Side-chain preferences of an antibody Fv modelled against a YlxR domain

The target is a YlxR domain-containing protein from Cyanobacteriota, and the sequence used here may represent a single domain of it. The site combines loop and strand residues near the amino terminus with a further strand and a helical stretch later in the chain, and it is rich in arginine.

Target sequence: MQPNCRRCISCRTAGPKVAFWRVVRVYPSQAIQLDEGMGRSAYLCRTSDCLQAAQKKNRLQRSLRSPVPPGIYDVLWERLHTQAALAANLPNALSNEDTTR

Starting antibody Fv: VH: EVQLVQSGAEVKKPGESLKISCKGSGYTSTDYFIGWVRQMPGKGLEWMGDILTGNGDTTYSEKFKVQVTISADKSISTAYLQWSSLKASDTAMYYCARADKDDDDGLTNLIAYWGQGTLVTVSS VL: DIVMTQTPLSLSVTPGQPASISCRSSQSLVEIDGNYFLHWYLQKPGQSPQLLIYKASNRASGVPDRFSGSGSGTDFTLKISRVEAEDVGVYYCSQDQKVPITFGQGTKVEIK

Folding the sequences together gives this model.
């Protein structure tokens, strides 16, 4: 058993569990939620390509064997937008993008 | 014991269609990846794509994405590789392969089990 | 795509001598719990490929201990401490960290 290893349901890239978003069908309520909970889980790279592919092909619903509320995808898209904004504003030796928002 | 048995050798002409099969046995799970690997005469191994048999989700190498169709019939534990119009350059050995279950979630890419191969010869 | 490059592409080995095959990936492979998603296969003449070494250094069931794998990052090696006649065939490295799964070009090992 490899407790720290997971794969993205879209691109199937292997990585440490913490590198992914986790979507959970919680036992016993069967509610779908992000990050926390005990139950069947699916893991997704924190990239727009993987999120878009999962949404287009219903991969979360298929993996969790349950409908996934659209709000789950809305939250993940918002995380990506926040993530991209923070990365664009971080200095790393020389920033070339800090004036264009 | 996991076994993958492929359909027999094929001799075809350019432009003909073909569907070859890979039947699995010796395991109880129905939700695993079956992949297809091409080996052209005297050449190396090329992963073409795979299918997750439980839900029919396919993934293709970009090279093969529009050239072949991968499908499965879960009720008979069989995966398929299909061409709508064969070319002479499709002459090759085709292997099916099953990923080993190595993860708690049942998703894995490690190719551990191989079929015996199906030789496809396309010539005029 | 992660490109896997093997060297040499051909080896001719006197029986009982060691052999070494190198595999380089175009991207650094991720280490998880001491493992890399890098595997070695042997295709003996007229046969299907068979798994030889998985996760860089673990021998598959039934593989003799004269076979060993090592490496990290982009550079991986398969060694055969003493080549025997049954070791003849083409050796492939493969990565399954990402799809598409990719193979090296193969290294043909012959007895001279």
């Amino acid at each position: 058993m490899q407790p720290n290893c997971r794969r993205c349901i879209s691109c199937r890239t292997a990585g440490p569990k913490v590198a992914f978003w986790r979507v959970v069908r919680v036992y016993p309520s069967q509610a779908i939620q992000l990050d926390e909970g005990m139950g069947r889980s699916a893991y997704l790279c924190r990239t727009s390509d993987c999120l878009q592919a999962a949404q287009k092909k219903n991969r979360l619903q298929r993996s969790l064997r349950s409908p996934v509320p659209p709000g789950i995808y809305d939250v993940l898209w918002e995380r990506l937008h926040t993530q991209a904004a923070l990365a664009a504003n971080l200095p790393n030796a020389l920033s070339n993008e800090d004036t264009t928002r | 014991e996991v076994q993958l048995v492929q359909s027999g050798a094929e001799v075809k002409k350019p432009g003909e269609s073909l569907k070859i099969s890979c039947k699995g046995s010796g395991y109880t799970s129905t939700d695993y990846f079956i992949g297809w690997v091409r080996q052209m005469p005297g050449k190396g191994l090329e992963w073409m794509g795979d299918i997750l048999t439980g839900n029919g989700d396919t993934t293709y190498s970009e090279k093969f994405k529009v050239q072949v169709t991968i499908s499965a019939d879960k009720s008979i534990s069989t995966a398929y590789l299909q061409w709508s119009s064969l070319k002479a350059s499709d002459t090759a050995m085709y292997y099916c392969a099953r990923a080993d279950k190595d993860d708690d979630d049942g998703l894995t890419n490690l190719i551990a089990y191989w079929g015996q191969g199906t030789l496809v010869t396309v010539s005029s | 795509d992660i490109v896997m490059t093997q060297t040499p592409l051909s080896l001719s080995v006197t029986p009982g001598q060691p052999a070494s095959i190198s595999c380089r990936s175009s991207q650094s492979l991720v280490e998880i719990d001491g493992n890399y998603f890098l595997h070695w296969y042997l295709q003996k003449p007229g046969q299907s490929p068979q798994l030889l070494i998985y996760k860089a250094s673990n021998r598959a069931s039934g593989v003799p201990d004269r076979f060993s794998g090592s490496g990290s990052g982009t550079d991986f090696t398969l060694k055969i401490s003493r080549v025997e006649a049954e070791d003849v065939g083409v050796y492939y490295c493969s990565q399954d960290q990402k799809v598409p799964i990719t193979f090296g070009q193969g290294t043909k090992v012959e007895i001279k």

All structures and outcomes are computed, so statements about binding describe the predicted quality of an interface and rest on no experiment. Residues are numbered sequentially along each chain, not by an antibody scheme. Binder residues are marked heavy-chain or light-chain, and each step is compared with the incumbent, the best design up to that point.

The first step makes the mutations heavy-chain D31L/light-chain D96P, and predicted affinity decreases. In the starting design, heavy-chain D31 forms a salt bridge with target R65, while light-chain D96 holds target R7 through a salt bridge and a backbone hydrogen bond. The variant cannot be placed reliably on the target, so its contacts are unknown. Lost charge pairing and the backbone constraint of proline are both plausible causes. The starting design remains the incumbent.

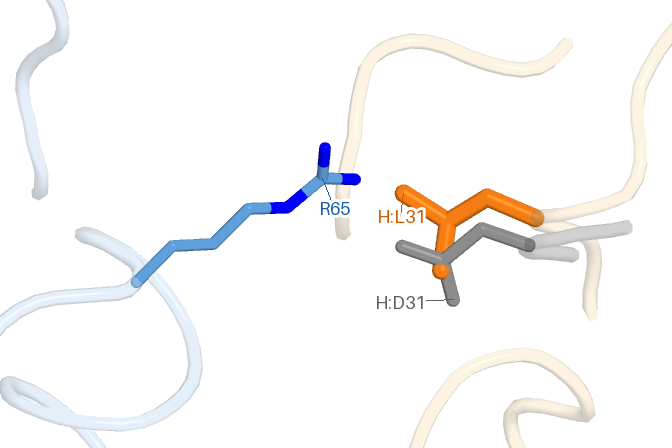
Heavy-chain D31L is overlaid on the incumbent's pose near target R65, with the old side chain gray, the new one orange and the target residue blue. These views use one predicted model apiece and draw its polar contacts as dashes; the text goes by what most predictions agree on, which may be fewer bonds.

With heavy-chain D50N/D57N, the modelled interaction gets weaker. These CDR-H2 aspartates pair with target R12 and R59, respectively, and without them the calculation settles on no trustworthy arrangement. Asparagine has nearly the shape of aspartate but is neutral, which suggests that negative charge matters at one or both positions. The aspartates stay.

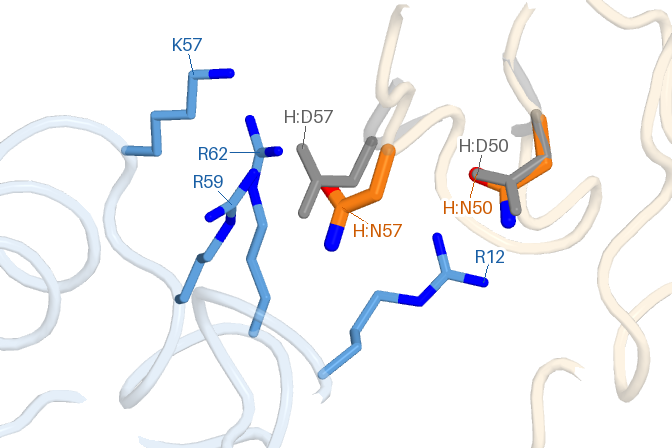
Heavy-chain D50N/D57N is overlaid on the incumbent's pose with target R12, K57, R59 and R62.

Heavy-chain N55D, in the same loop, is favored by the calculation. The asparagine rests against target R62, whereas the aspartate only grazes it, so closer contact does not explain the gain. A likelier reason is electrostatic attraction, which acts over a distance and suits an acid beside this basic helix. The variant becomes the incumbent.

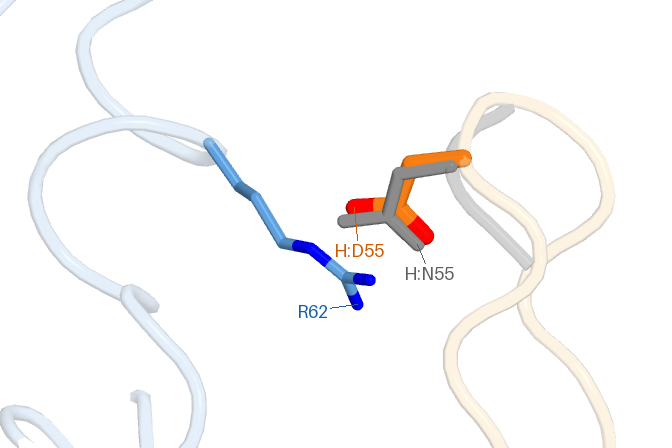
Heavy-chain N55D is shown beside target R62.

Heavy-chain T59S/G106F leaves predicted binding essentially unchanged. At heavy-chain 59, threonine and serine both lie at the edge of target R12. In CDR-H3, the glycine brushes target C5 and R6, and the phenylalanine brushes target R7 instead, apparently finding no surface against which to bury its ring. Neither mutation is kept.

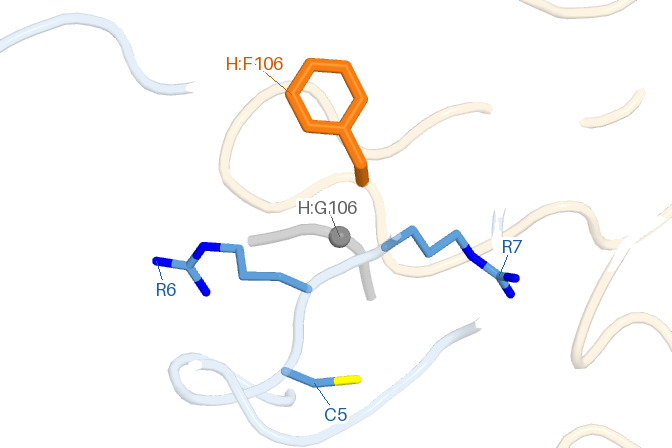
Heavy-chain G106F is shown with target C5, R6 and R7.

The next step combines heavy-chain G106E/light-chain K98L, and predicted affinity decreases sharply. In the incumbent, the glycine makes only marginal contact with target C5 and R6, and the lysine of CDR-L3 lies against target T13. The variant has no dependable bound structure, and this step alone cannot assign the loss to either mutation or to their combination. The incumbent stands.

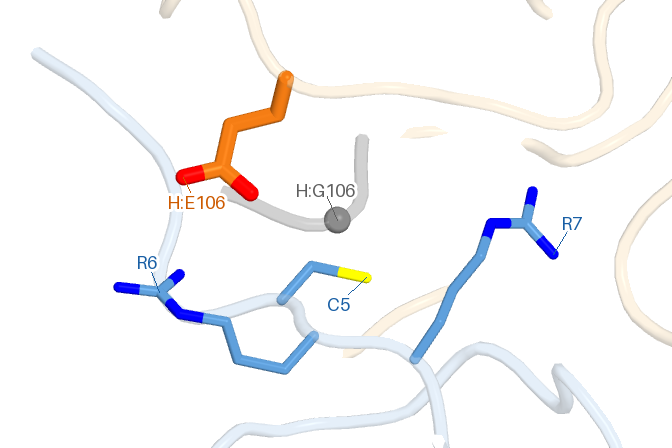
Heavy-chain G106E is overlaid on the incumbent's pose near target C5, R6 and R7.

For heavy-chain D105E/light-chain I32V, predicted binding is improved. Heavy-chain D105 makes a backbone hydrogen bond to target R6; the glutamate, longer by a methylene group, lies along that arginine and forms a salt bridge with it. In CDR-L1, the isoleucine contacts target P3, C5 and P16, while the smaller valine fits against target N4, C5, G15 and P16. Heavy-chain L107 also comes to rest on target R7. Better reach and a better fit may both contribute, and the mutations are carried forward together.

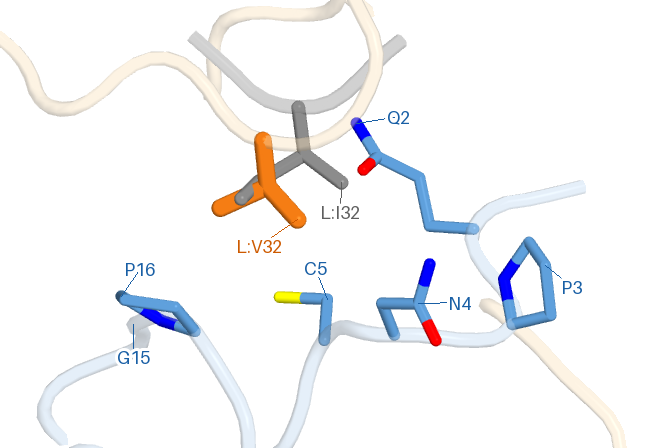
Light-chain I32V is shown among target Q2, P3, N4, C5, G15 and P16.

Light-chain K55N makes no appreciable difference to predicted affinity. This CDR-L2 lysine skims target M1 and Q2, and the asparagine skims only Q2. Removing a positive charge might be expected to help against a basic target, but the position seems too peripheral to matter. The lysine is retained.

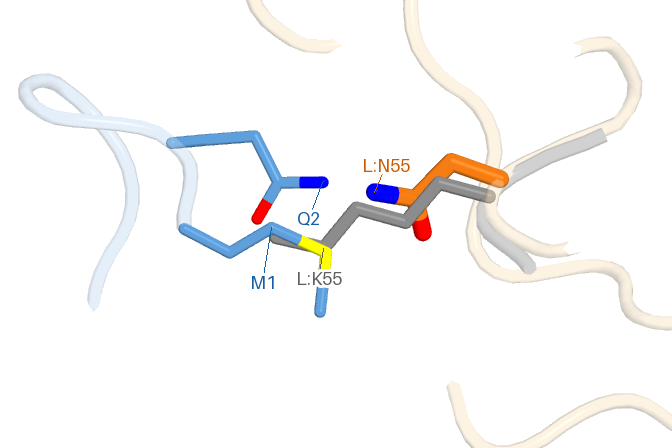
Light-chain K55N is shown near target M1 and Q2.

Light-chain D96Q/K98E is strongly disfavored by the calculation. The mutations replace the aspartate that engages target R7 and the lysine that rests on target T13, and no reliable complex emerges. The pair makes the binder more negative overall, so net charge is evidently a poor guide here. Both positions have appeared in other unfavorable pairs, which points to a sensitive stretch of CDR-L3 without isolating either residue. The variant is set aside.

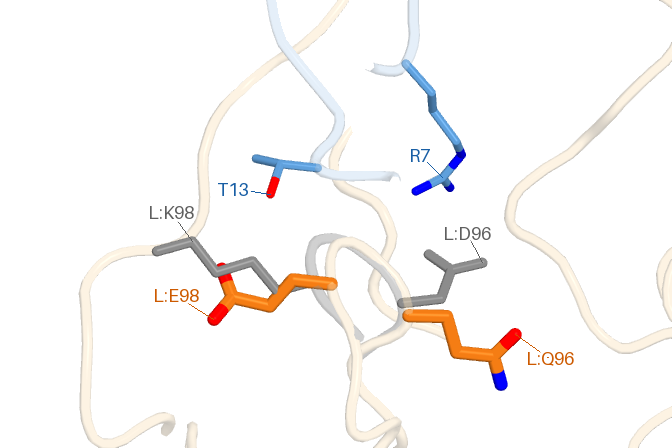
Light-chain D96Q/K98E is overlaid on the incumbent's pose with target R7 and T13.

After heavy-chain T53P/light-chain Q97M, the modelled interaction is about as strong as before. Neither residue at heavy-chain 53 contacts the target consistently. Light-chain 97 bonds to target A14 from backbone to backbone, which probably explains why methionine can stand in. Elsewhere, heavy-chain L52 meets target R62 and heavy-chain N109 bonds to the backbone of target R12, while heavy-chain L107 leaves target R7 and light-chain V32 leaves target G15. These shifts may offset one another, and the incumbent is kept.

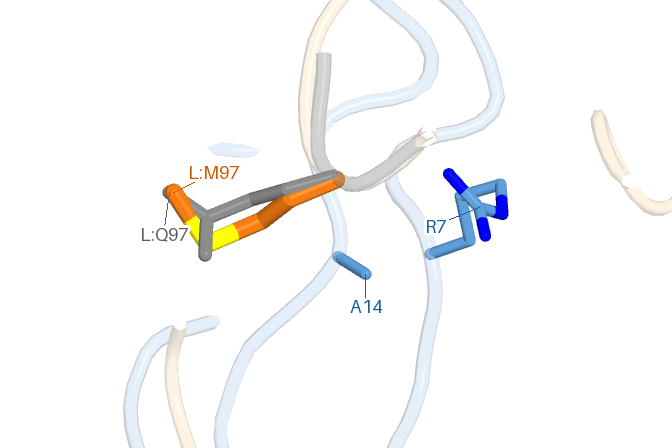
Light-chain Q97M is shown with target R7 and A14.

Heavy-chain T108Y/light-chain N35D reduces predicted binding. The tyrosine, like the threonine before it, scarcely reaches target R7. Light-chain N35 lies against target Q2, but the aspartate keeps no stable contact. That loss may be the cause, although the bulk of the tyrosine cannot be excluded. A new salt bridge between heavy-chain D31 and target R40 does not compensate, and both mutations are dropped.

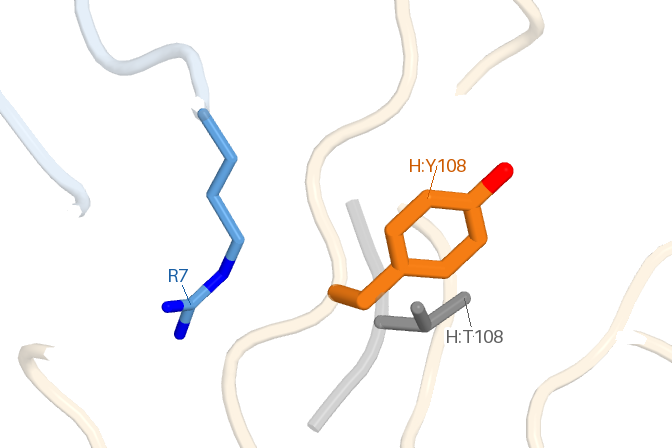
Heavy-chain T108Y is shown beside target R7.

With light-chain N35I/V99L, the modelled interaction gets stronger. Each position keeps its partner, the isoleucine resting on target Q2 and the leucine on target R12. These nonpolar side chains may better cover the aliphatic portions of glutamine and arginine. Heavy-chain L52 also gains contact with target R62, and heavy-chain N109 gains a hydrogen bond to the backbone of target R12. The pair enters the incumbent, even though heavy-chain K101 now sits close to the like charge of target R65.

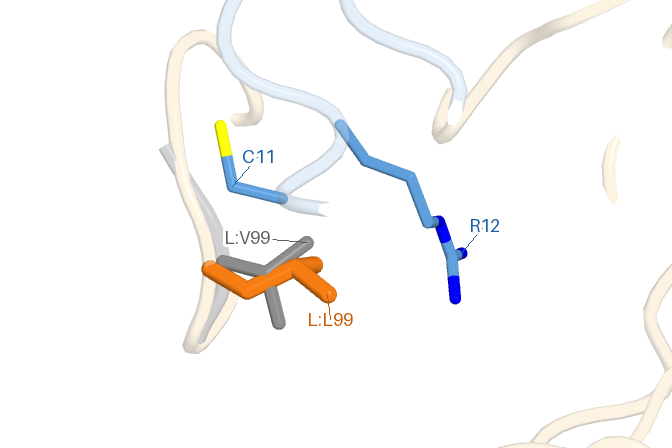
Light-chain V99L is shown with target C11 and R12.

Heavy-chain G106E is then made alone, and predicted affinity increases. The glycine has no persistent contact in this incumbent, whereas the glutamate forms a salt bridge with target R40. This apparently outweighs the loss of the salt bridge between light-chain D96 and target R7. The result casts suspicion on light-chain K98L in the earlier pairing, although the surrounding sequence has changed since then. The glutamate is carried forward.

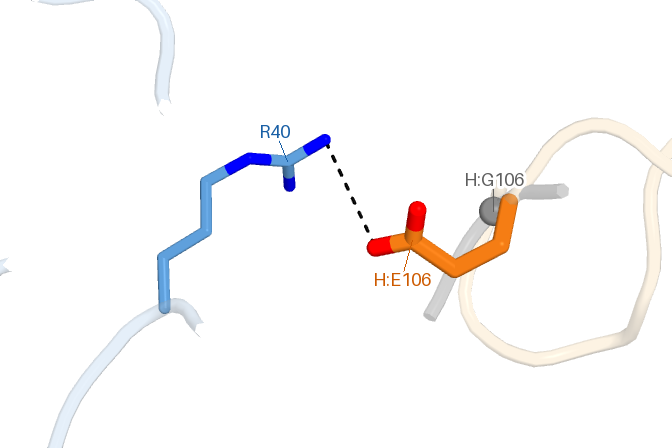
Heavy-chain G106E is shown beside target R40.

Heavy-chain F33G is disfavored by the calculation. The CDR-H1 phenylalanine lies against target R12, and glycine loses that contact. Aromatic rings offer a broad face to arginine, so the missing ring is the likely cause, perhaps together with added loop flexibility. Target R7 regains contact with light-chain F37 and its salt bridge with light-chain D96, but this is not enough, and the phenylalanine stays.

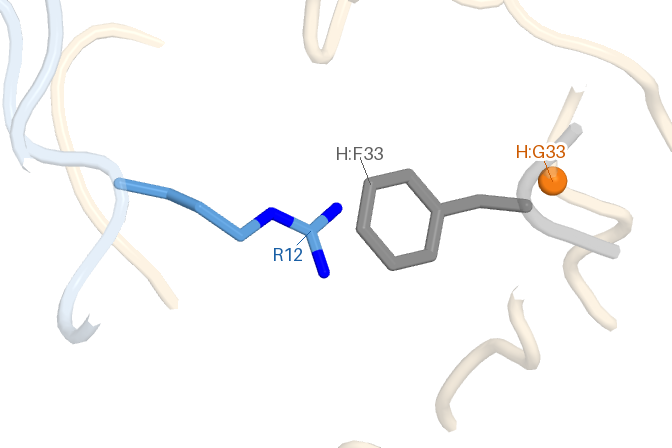
Heavy-chain F33G is shown beside target R12.

For heavy-chain N109W/light-chain V32G, predicted binding is greatly reduced. The asparagine rests on target R12 and hydrogen-bonds to both its side chain and its backbone; tryptophan lies against target R7 and R12 without those bonds. The glycine gives up the valine's contacts with target N4, C5, G15 and P16, and neighboring light-chain D33 loses its packing and hydrogen bonds with target N4. Target R7 gains a backbone hydrogen bond with heavy-chain L107 and a salt bridge with light-chain D96. Either disrupted patch could account for the decline, and neither mutation is kept.

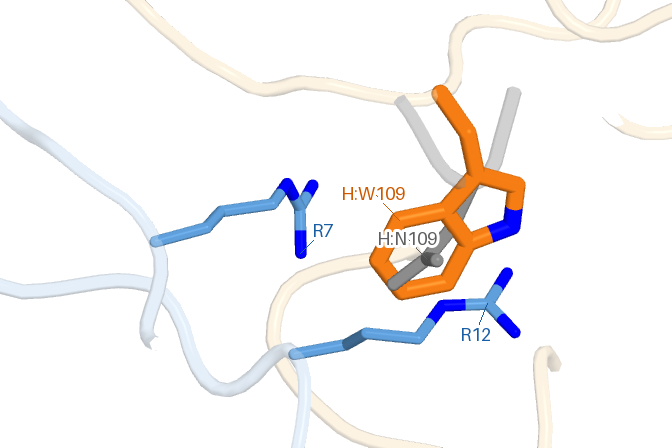
Heavy-chain N109W is shown with target R7 and R12.

Heavy-chain F33W/light-chain K98Q leaves predicted affinity about level. Tryptophan takes over the phenylalanine's contact with target R12, and glutamine takes over the lysine's contact with target T13. Unless opposing effects cancel, the first position accepts another aromatic ring and the second does not require a positive charge. The incumbent is not replaced.

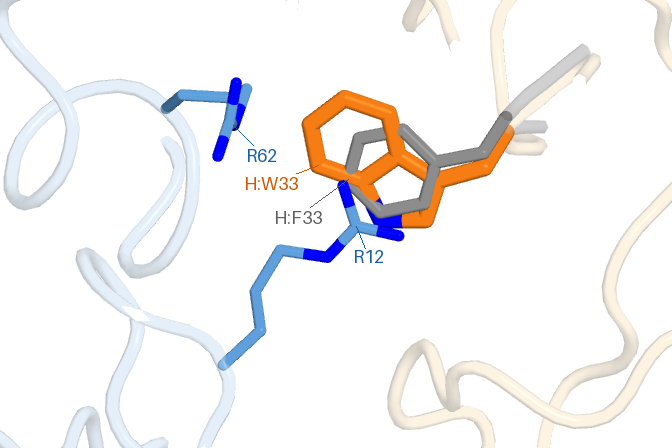
Heavy-chain F33W is shown with target R12 and R62.

The best design overall carries heavy-chain N55D/D105E/G106E and light-chain I32V/N35I/V99L. Its predicted binding is greatly improved over the start, and its interface is modelled with confidence.

Final design: VH: EVQLVQSGAEVKKPGESLKISCKGSGYTSTDYFIGWVRQMPGKGLEWMGDILTGDGDTTYSEKFKVQVTISADKSISTAYLQWSSLKASDTAMYYCARADKDDDEELTNLIAYWGQGTLVTVSS VL: DIVMTQTPLSLSVTPGQPASISCRSSQSLVEVDGIYFLHWYLQKPGQSPQLLIYKASNRASGVPDRFSGSGSGTDFTLKISRVEAEDVGVYYCSQDQKLPITFGQGTKVEIK

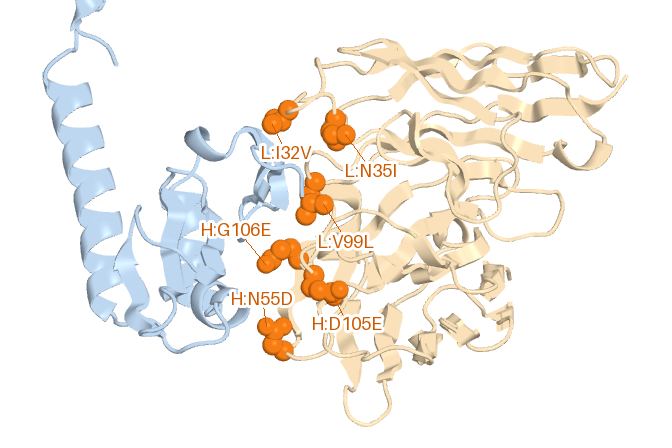
The final complex is shown with the target pale blue, the binder pale orange and the side chains that differ from the start as orange spheres.

The predictions favor acidic side chains placed within reach of particular target arginines. In the final model, heavy-chain D50 pairs with target R12, heavy-chain D55 with target R62, heavy-chain D57 with target R59 and R62, and heavy-chain E106 with target R40. Glutamate at heavy-chain 105 belongs to a favored pair, although its salt bridge with target R6 does not persist in that model. Target R12 appears to be the center of the interface, and suits an aromatic ring at heavy-chain 33, a hydrogen-bonding asparagine at heavy-chain 109 and an aliphatic residue such as leucine at light-chain 99.

Near the target's amino terminus, the preferred designs have valine at light-chain 32 and isoleucine at light-chain 35, with light-chain D33 bonding to target N4 and light-chain F37 covering target C5 and A14. Light-chain 96 and 97 supply backbone hydrogen bonds, and the safest choices nearby are aspartate at light-chain 96 and lysine or glutamine at light-chain 98. Added bulk at heavy-chain 106 or 108 brings no evident benefit. Although much of the evidence comes from paired mutations, the calculations argue against neutralizing the CDR-H2 acids, cutting packing residues back to glycine, exchanging the hydrogen bonds to target R12 for a large ring, and adding negative charge where no basic partner is within reach.